Minibinder variants against Bothrops brazili basic phospholipase A2 homolog 2

The target is basic phospholipase A2 homolog 2, a venom protein of the snake Bothrops brazili.

Target sequence: SLFELGKMILQETGKNPAKSYGAYGCYCGVLGRGKPKDATDRCCYVHKCCYKKLTGCDNKKDRYSYSWKDKTIVCGENNPCLKELCECDKAVAICLRENLNTYNKKYRYHLKPLCKKADAC

The site takes in the target's N-terminal helix (Leu2, Phe3, Leu10), the stretch from Asn16 to Ala23, loop residues Val30, Leu31 and Lys60, and a C-terminal patch from Tyr109 to Leu114. The 65-residue binder meets it with two helices.

Starting binder sequence: QEDDFFDMDLRIWQDFDDTMEALKRAGAPEEAYKQAIADYQRAFDENAGKKQAWYKATGVKPSLN

Modelled complex:
């Protein structure tokens, strides 16, 4: 769920996840369409594509367990869909950390309806 | 507790996501989206202010942002 995702983002980036990424660009947040604005936004694009592969769980409602071991996110769920969900969230948290160097505050509260038509994954 | 403010930020995010989806389903005009984004930003500012007041009232030193 958003709670696990937010915690992972905080753990990887040190940034407030809701403020920094909840409405960023065209893909970070709930509504995603158009061309990603930058590398940070592309992390979120890939994340949404990761969610589209999920079958049998709800990325908004379903909680999963993970651990923070040696400064690394470790997914340990046995349910296949929850394991995939956890890995999607782990991947975006790492991707966001890796692209902090180009994070741009001008995209933080982007008006997503102005983004063009959604691209296919 | 200090963690409650972090949890509130995540609830604000969750509520924002629900609002944006509802606006999309309703075919809402651009101005409705602008207002939702402004409300979202204001909610974080208000929660941040409450967190700062809590730090002052309790003497707890900040450990999260």
């Amino acid at each position: 769920s958003l709670f696990e995702l937010g915690k992972m983002i905080l753990q990887e980036t040190g940034k407030n996840p809701a403020k920094s990424y909840g409405a960023y660009g065209c893909y970070c947040g709930v509504l995603g369409r158009g061309k990603p604005k930058d590398a940070t936004d592309r992390c979120c694009y890939v994340h949404k594509c990761c969610y589209k592969k999920l079958t049998g769980c709800d990325n908004k409602k379903d909680r999963y367990s993970y651990s923070w071991k040696d400064k690394t996110i470790v997914c340990g769920e046995n349910n296949p869909c929850l394991k995939e969900l956890c890995e999607c969230d782990k991947a975006v948290a790492i991707c966001l950390r890796e692209n902090l160097n180009t994070y741009n505050k001008k995209y933080r509260y982007h008006l997503k309806p102005l983004c063009k038509k959604a691209d296919a994954c | 507790q200090e963690d409650d403010f972090f949890d509130m930020d995540l609830r604000i995010w969750q509520d924002f996501d629900d609002t944006m989806e509802a606006l999309k389903r309703a075919g809402a005009p651009e101005e409705a989206y602008k207002q939702a984004i402004a409300d979202y930003q204001r909610a974080f500012d208000e929660n941040a202010g409450k967190k700062q007041a809590w730090y002052k009232a309790t003497g707890v030193k900040p450990s999260l942002n």

All structures and changes in binding described here come from computer prediction, not from experiment. Each design alters the working design, the best binder so far, and is compared with it.

L10I+E21L increases predicted affinity and becomes the working design. On the first helix, Ile10 keeps leucine's contact with target Phe3 and adds Leu2. Binder Leu21 stays against target Val30 but gives up glutamate's salt bridge to Lys60. Both changes plausibly suit these nonpolar surfaces, though their effects cannot be separated.

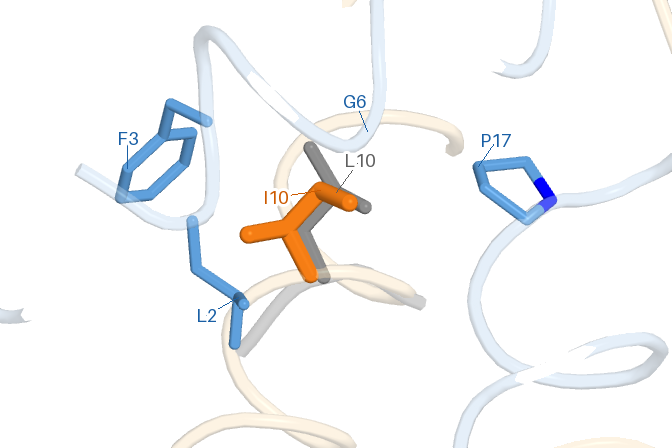
L10I beside target Leu2 and Phe3, with the old side chain gray, the new one orange and target residues blue. In every panel, a dashed line is a polar contact in that particular model; only those that persist from model to model count as bonds in the text.

F6V+Q14M+E30I leaves predicted affinity about the same and is set aside. Binder Phe6 spans target Gly6, Lys7, Leu10 and Pro17, of which valine reaches only Leu10. Meanwhile, binder Met14 adds target Lys60, and Ile30 extends from target Leu111 to Pro113 and Leu114. Lost and added packing may cancel.

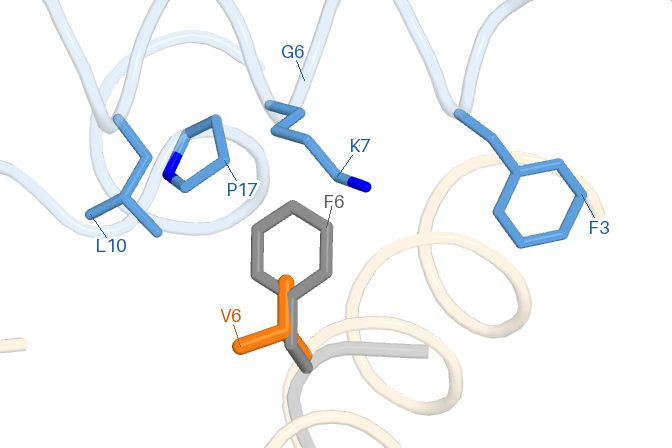
F6V near target Gly6, Lys7, Leu10 and Pro17.

K34L+F44E makes no real difference to predicted affinity and is not kept. On the second helix, Leu34 meets target Leu111 as lysine does. Binder Glu44 only grazes target Ala18 and Lys19, where phenylalanine rests, but a new salt bridge from binder Asp45 to Lys19 may compensate.

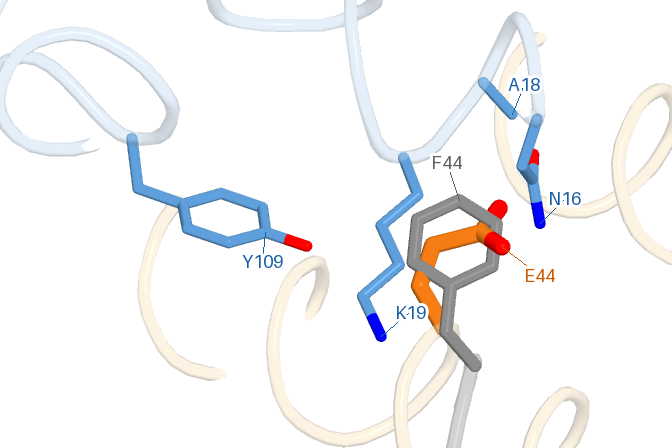
F44E near target Ala18 and Lys19.

E30L+Q41R gives a slight predicted gain and is carried forward. Where glutamate touches only target Leu111, binder Leu30 also covers Pro113 and Leu114, a nonpolar patch that should suit leucine. Binder Arg41 lies against target Tyr109, as glutamine does. The added packing is a likely cause, but neither change is tested alone.

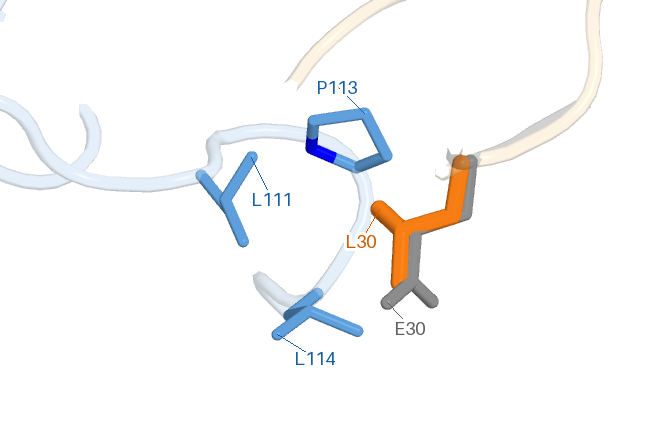
E30L with target Leu111, Pro113 and Leu114.

With K34I+F44W, predicted affinity holds level, and the working design stands. Binder Ile34 retains target Leu111. Binder Trp44 stays on target Lys19 and trades Ala18 for a hydrogen bond to Asn16, apparently an even exchange.

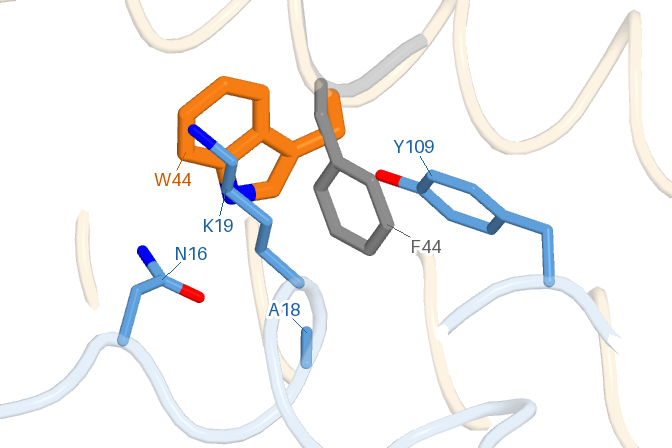
F44W near target Asn16, Ala18 and Lys19.

Predicted affinity decreases with D7I+D17F+R41Q, which is dropped. The three positions keep their respective target partners, Phe3, Val30 and Tyr109, and the new ring also reaches Lys60, while binder Arg11 leaves target Phe3. Removing two acidic groups facing a basic protein, or undoing Q41R, may be costly, but the contacts do not settle it.

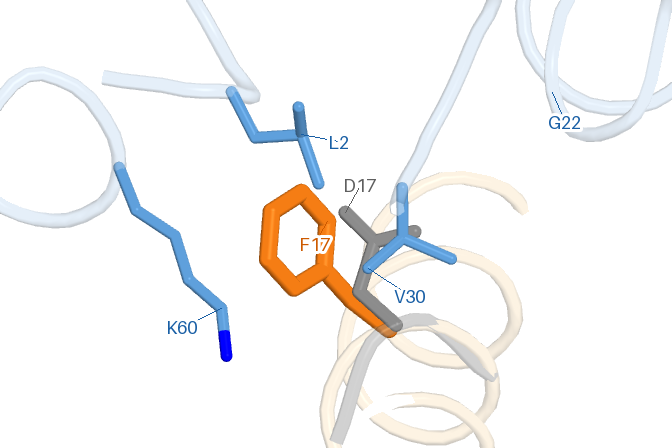
D17F beside target Val30 and Lys60.

Q1S+F16Y+I37L is neutral for predicted affinity and is not adopted. Binder position 1 has no lasting contact either way. Binder Tyr16 merely brushes target Gly22 and Ala23, whereas phenylalanine sits against Ala23. Like isoleucine, binder Leu37 lies across target Tyr109 and Leu111.

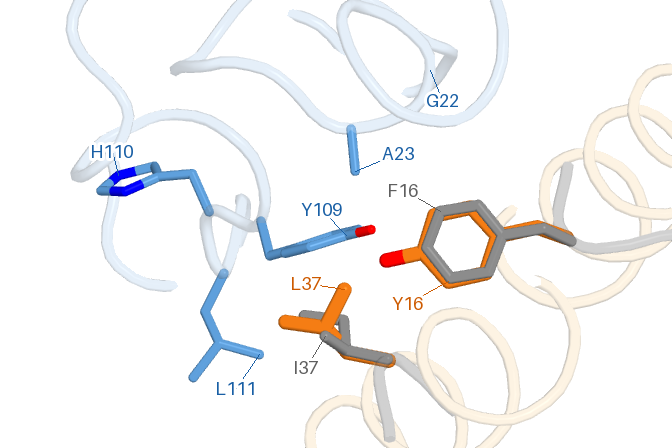
I37L and F16Y with target Gly22, Ala23, Tyr109 and Leu111.

K24M+Y40L brings neither a predicted gain nor a loss and is left out. Binder Met24 keeps lysine's contact with target Leu31. Binder Leu40 holds target Tyr109 but cannot form tyrosine's hydrogen bond to the Ala18 backbone. That bond may be dispensable, or offset by a new one from binder Trp13 to the target's Gly22 backbone.

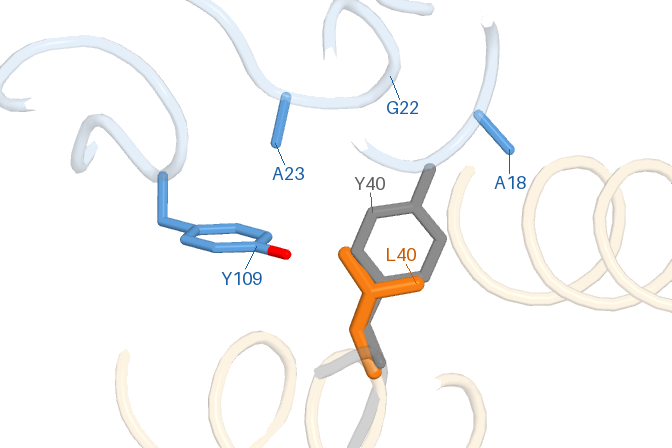
Y40L near target Ala18 and Tyr109.

After R11W+L30H, predicted affinity is essentially unchanged, so neither change stays. Binder Trp11 meets target Phe3 just as arginine does. Binder His30 keeps only target Pro113, although binder Tyr33 picks up target Leu111, perhaps covering for the missing leucine.

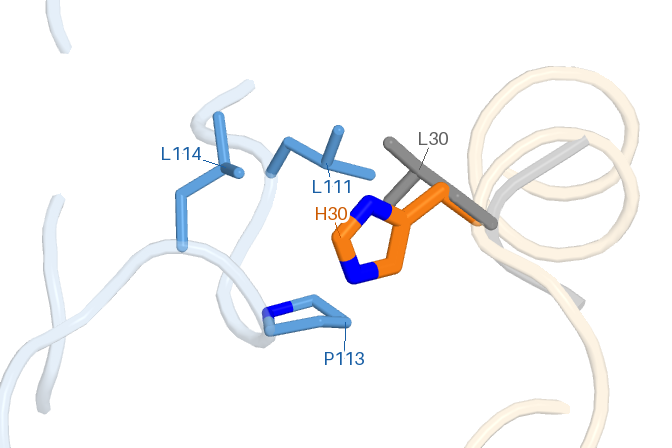
L30H with target Leu111, Pro113 and Leu114.

F6T+I10Y+I37L produces a predicted loss and is discarded. Binder Thr6 loses all of phenylalanine's steady contacts. Binder Tyr10 keeps target Phe3 but leaves Leu2 for Gly6 and a hydrogen bond to the Lys7 backbone, while binder Asp7 and Arg11 come away from Phe3. Binder Leu37 adds target His110 and is tolerated in other designs, so the first-helix changes are the likelier cause.

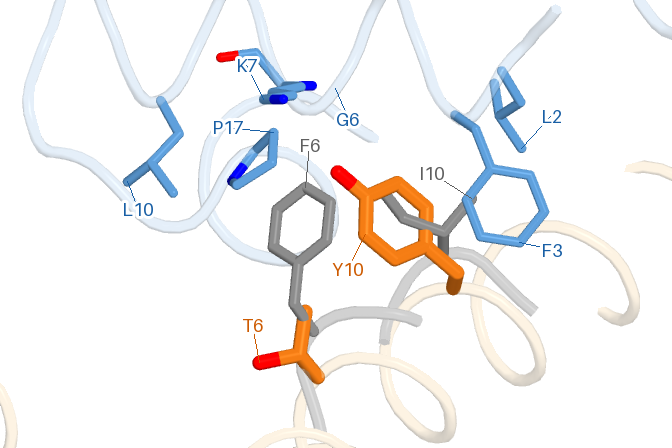
I10Y and F6T near target Leu2, Phe3, Gly6 and Lys7.

I10F+W13F sharply decreases predicted affinity and is not kept. Binder Phe10 retains target Leu2 and Phe3. Binder Trp13 lies among target Leu2, Pro17, Ala18 and Gly22, and the smaller phenylalanine loses Pro17 while gaining Gly29. Binder Phe6 also slips off target Gly6 and Pro17. A single ring may fill tryptophan's space poorly, though extra bulk at binder position 10 could contribute.

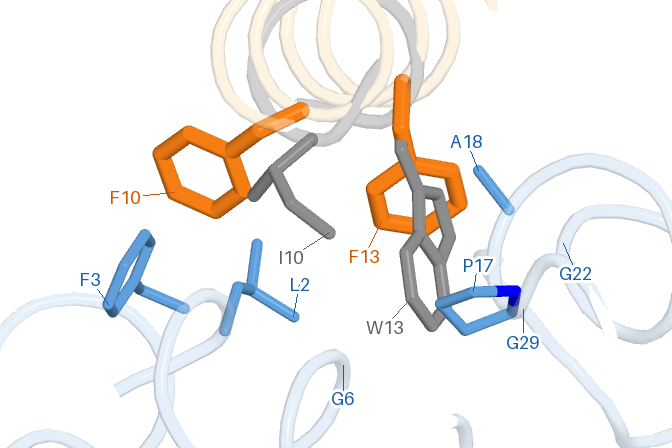
W13F and I10F among target Leu2, Phe3, Pro17, Ala18 and Gly22.

W13Y+Y33L causes a large predicted loss and is dropped. Binder Tyr13 leaves target Pro17 and Ala18 for Gly29 and Val30, hydrogen bonding to the Val30 backbone. Binder Leu21 and Lys24 lose target Val30 and Leu31, respectively. Because binder Leu33 preserves tyrosine's contact with target Pro113, suspicion falls on the removal of Trp13, which this design shares with the previous one.

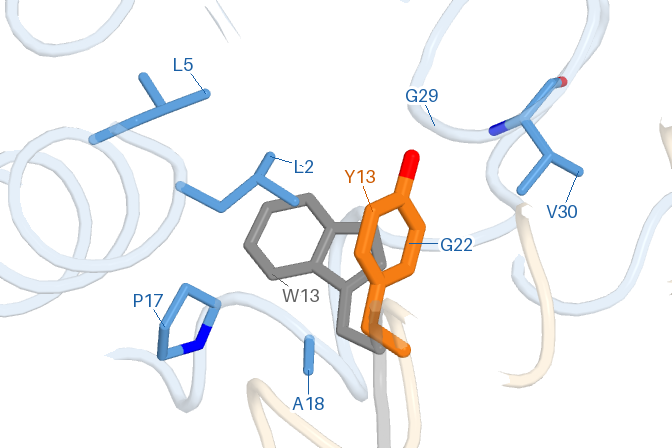
W13Y among target Pro17, Ala18, Gly29 and Val30.

Q14S+D17N has little effect on predicted affinity, and the working design stands. The shorter Ser14 nearly loses glutamine's contact with target Leu2, while binder Asn17 stays on target Val30. The charge at binder position 17 therefore seems unnecessary.

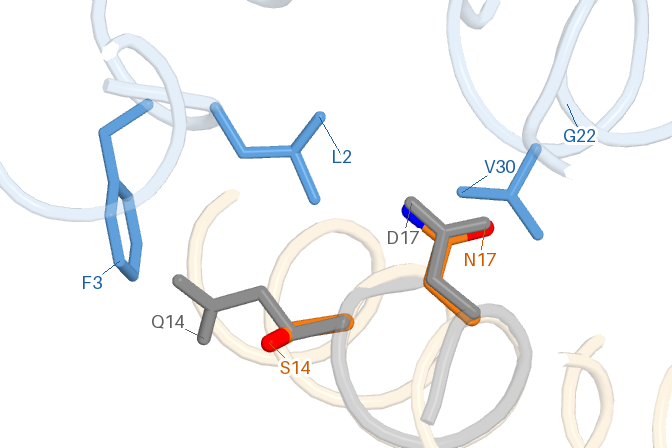
D17N and Q14S near target Leu2 and Val30.

Predicted affinity stays about level with I37L+R41M, which is set aside. Binder Leu37 keeps target Tyr109 and Leu111, and methionine replaces arginine against Tyr109. That ring may simply need a side chain lying along it, charged or not.

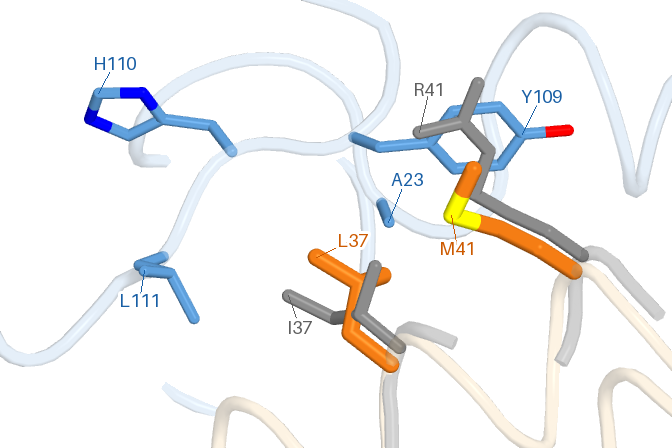
I37L and R41M beside target Tyr109 and Leu111.

D18N+I37L+F44L slightly increases predicted affinity and becomes the working design. Binder Asn18 gives up aspartate's salt bridge to target Lys60 and has no stable partner. The two leucines keep their predecessors' target contacts, Tyr109 and Leu111 for position 37 and Ala18 and Lys19 for position 44. Binder Tyr40 adds target Gly22, but the contacts do not clearly explain the gain.

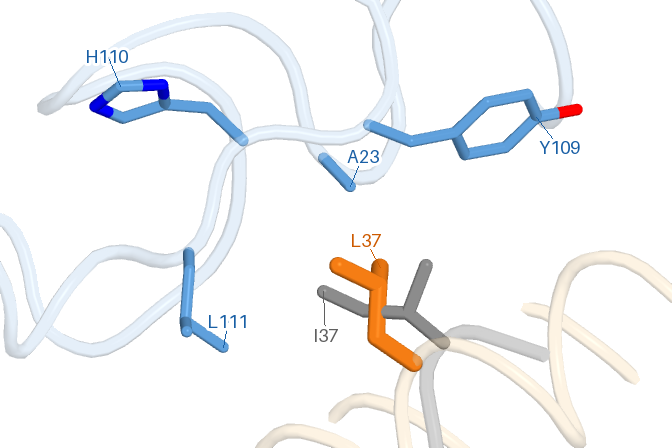
I37L beside target Tyr109, His110 and Leu111.

F6N+Q14I yields no appreciable change in predicted affinity and is not adopted. Binder Asn6 reduces phenylalanine's broad contact to a light touch on target Leu10. In possible compensation, binder Ile14 reaches target Phe3 as well as Leu2, and binder Asn65 meets target Leu10 and forms a backbone hydrogen bond with Gly14.

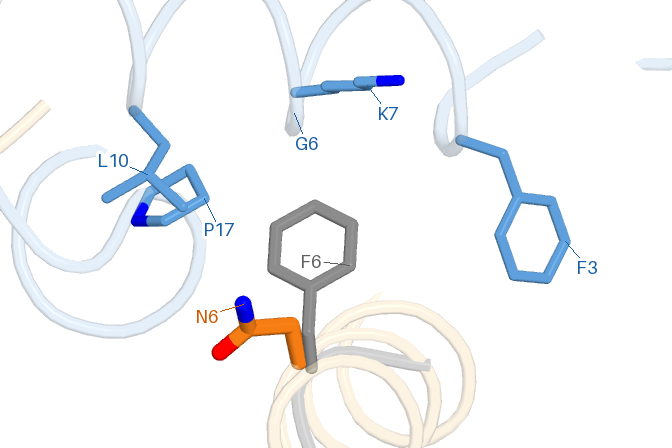
F6N near target Gly6, Lys7, Leu10 and Pro17.

The best design overall carries L10I+D18N+E21L+E30L+I37L+Q41R+F44L. It shows a large predicted gain over the start, and its interface is modelled with confidence.

Final binder sequence: QEDDFFDMDIRIWQDFDNTMLALKRAGAPLEAYKQALADYRRALDENAGKKQAWYKATGVKPSLN

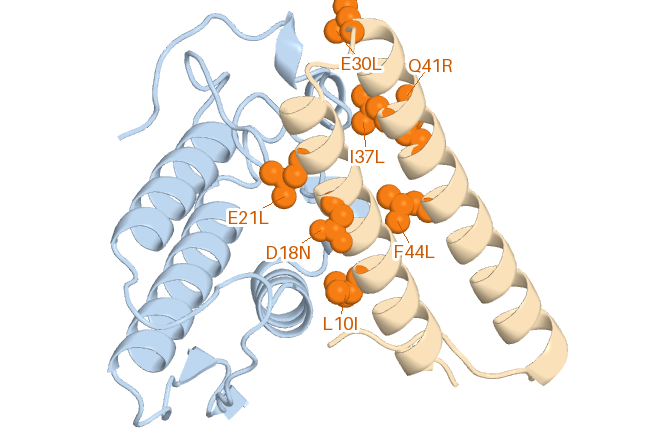
The final complex, with the target pale blue, the binder pale orange and side chains that differ from the start as orange spheres.

Against this target, the predictions favor mostly nonpolar packing from both binder helices. On the first, they favor tryptophan at position 13, among target Leu2, Pro17, Ala18 and Gly22, with isoleucine at 10 against target Leu2 and Phe3 and leucine at 21 against target Val30. Binder Phe6 covers a broad surface but appears replaceable when other contacts are added. On the second, the favored combination has leucines at 30 and 37 on the target's C-terminal patch and at 44 against target Ala18 and Lys19, although these positions, like 34, 40 and 41, accept alternatives. Salt bridges to target Lys60 appear optional.

The predictions argue most strongly against a smaller aromatic at binder position 13. Aromatic rings at 10 or 17 also warrant caution, since they appear only in designs with predicted losses, though always alongside other changes.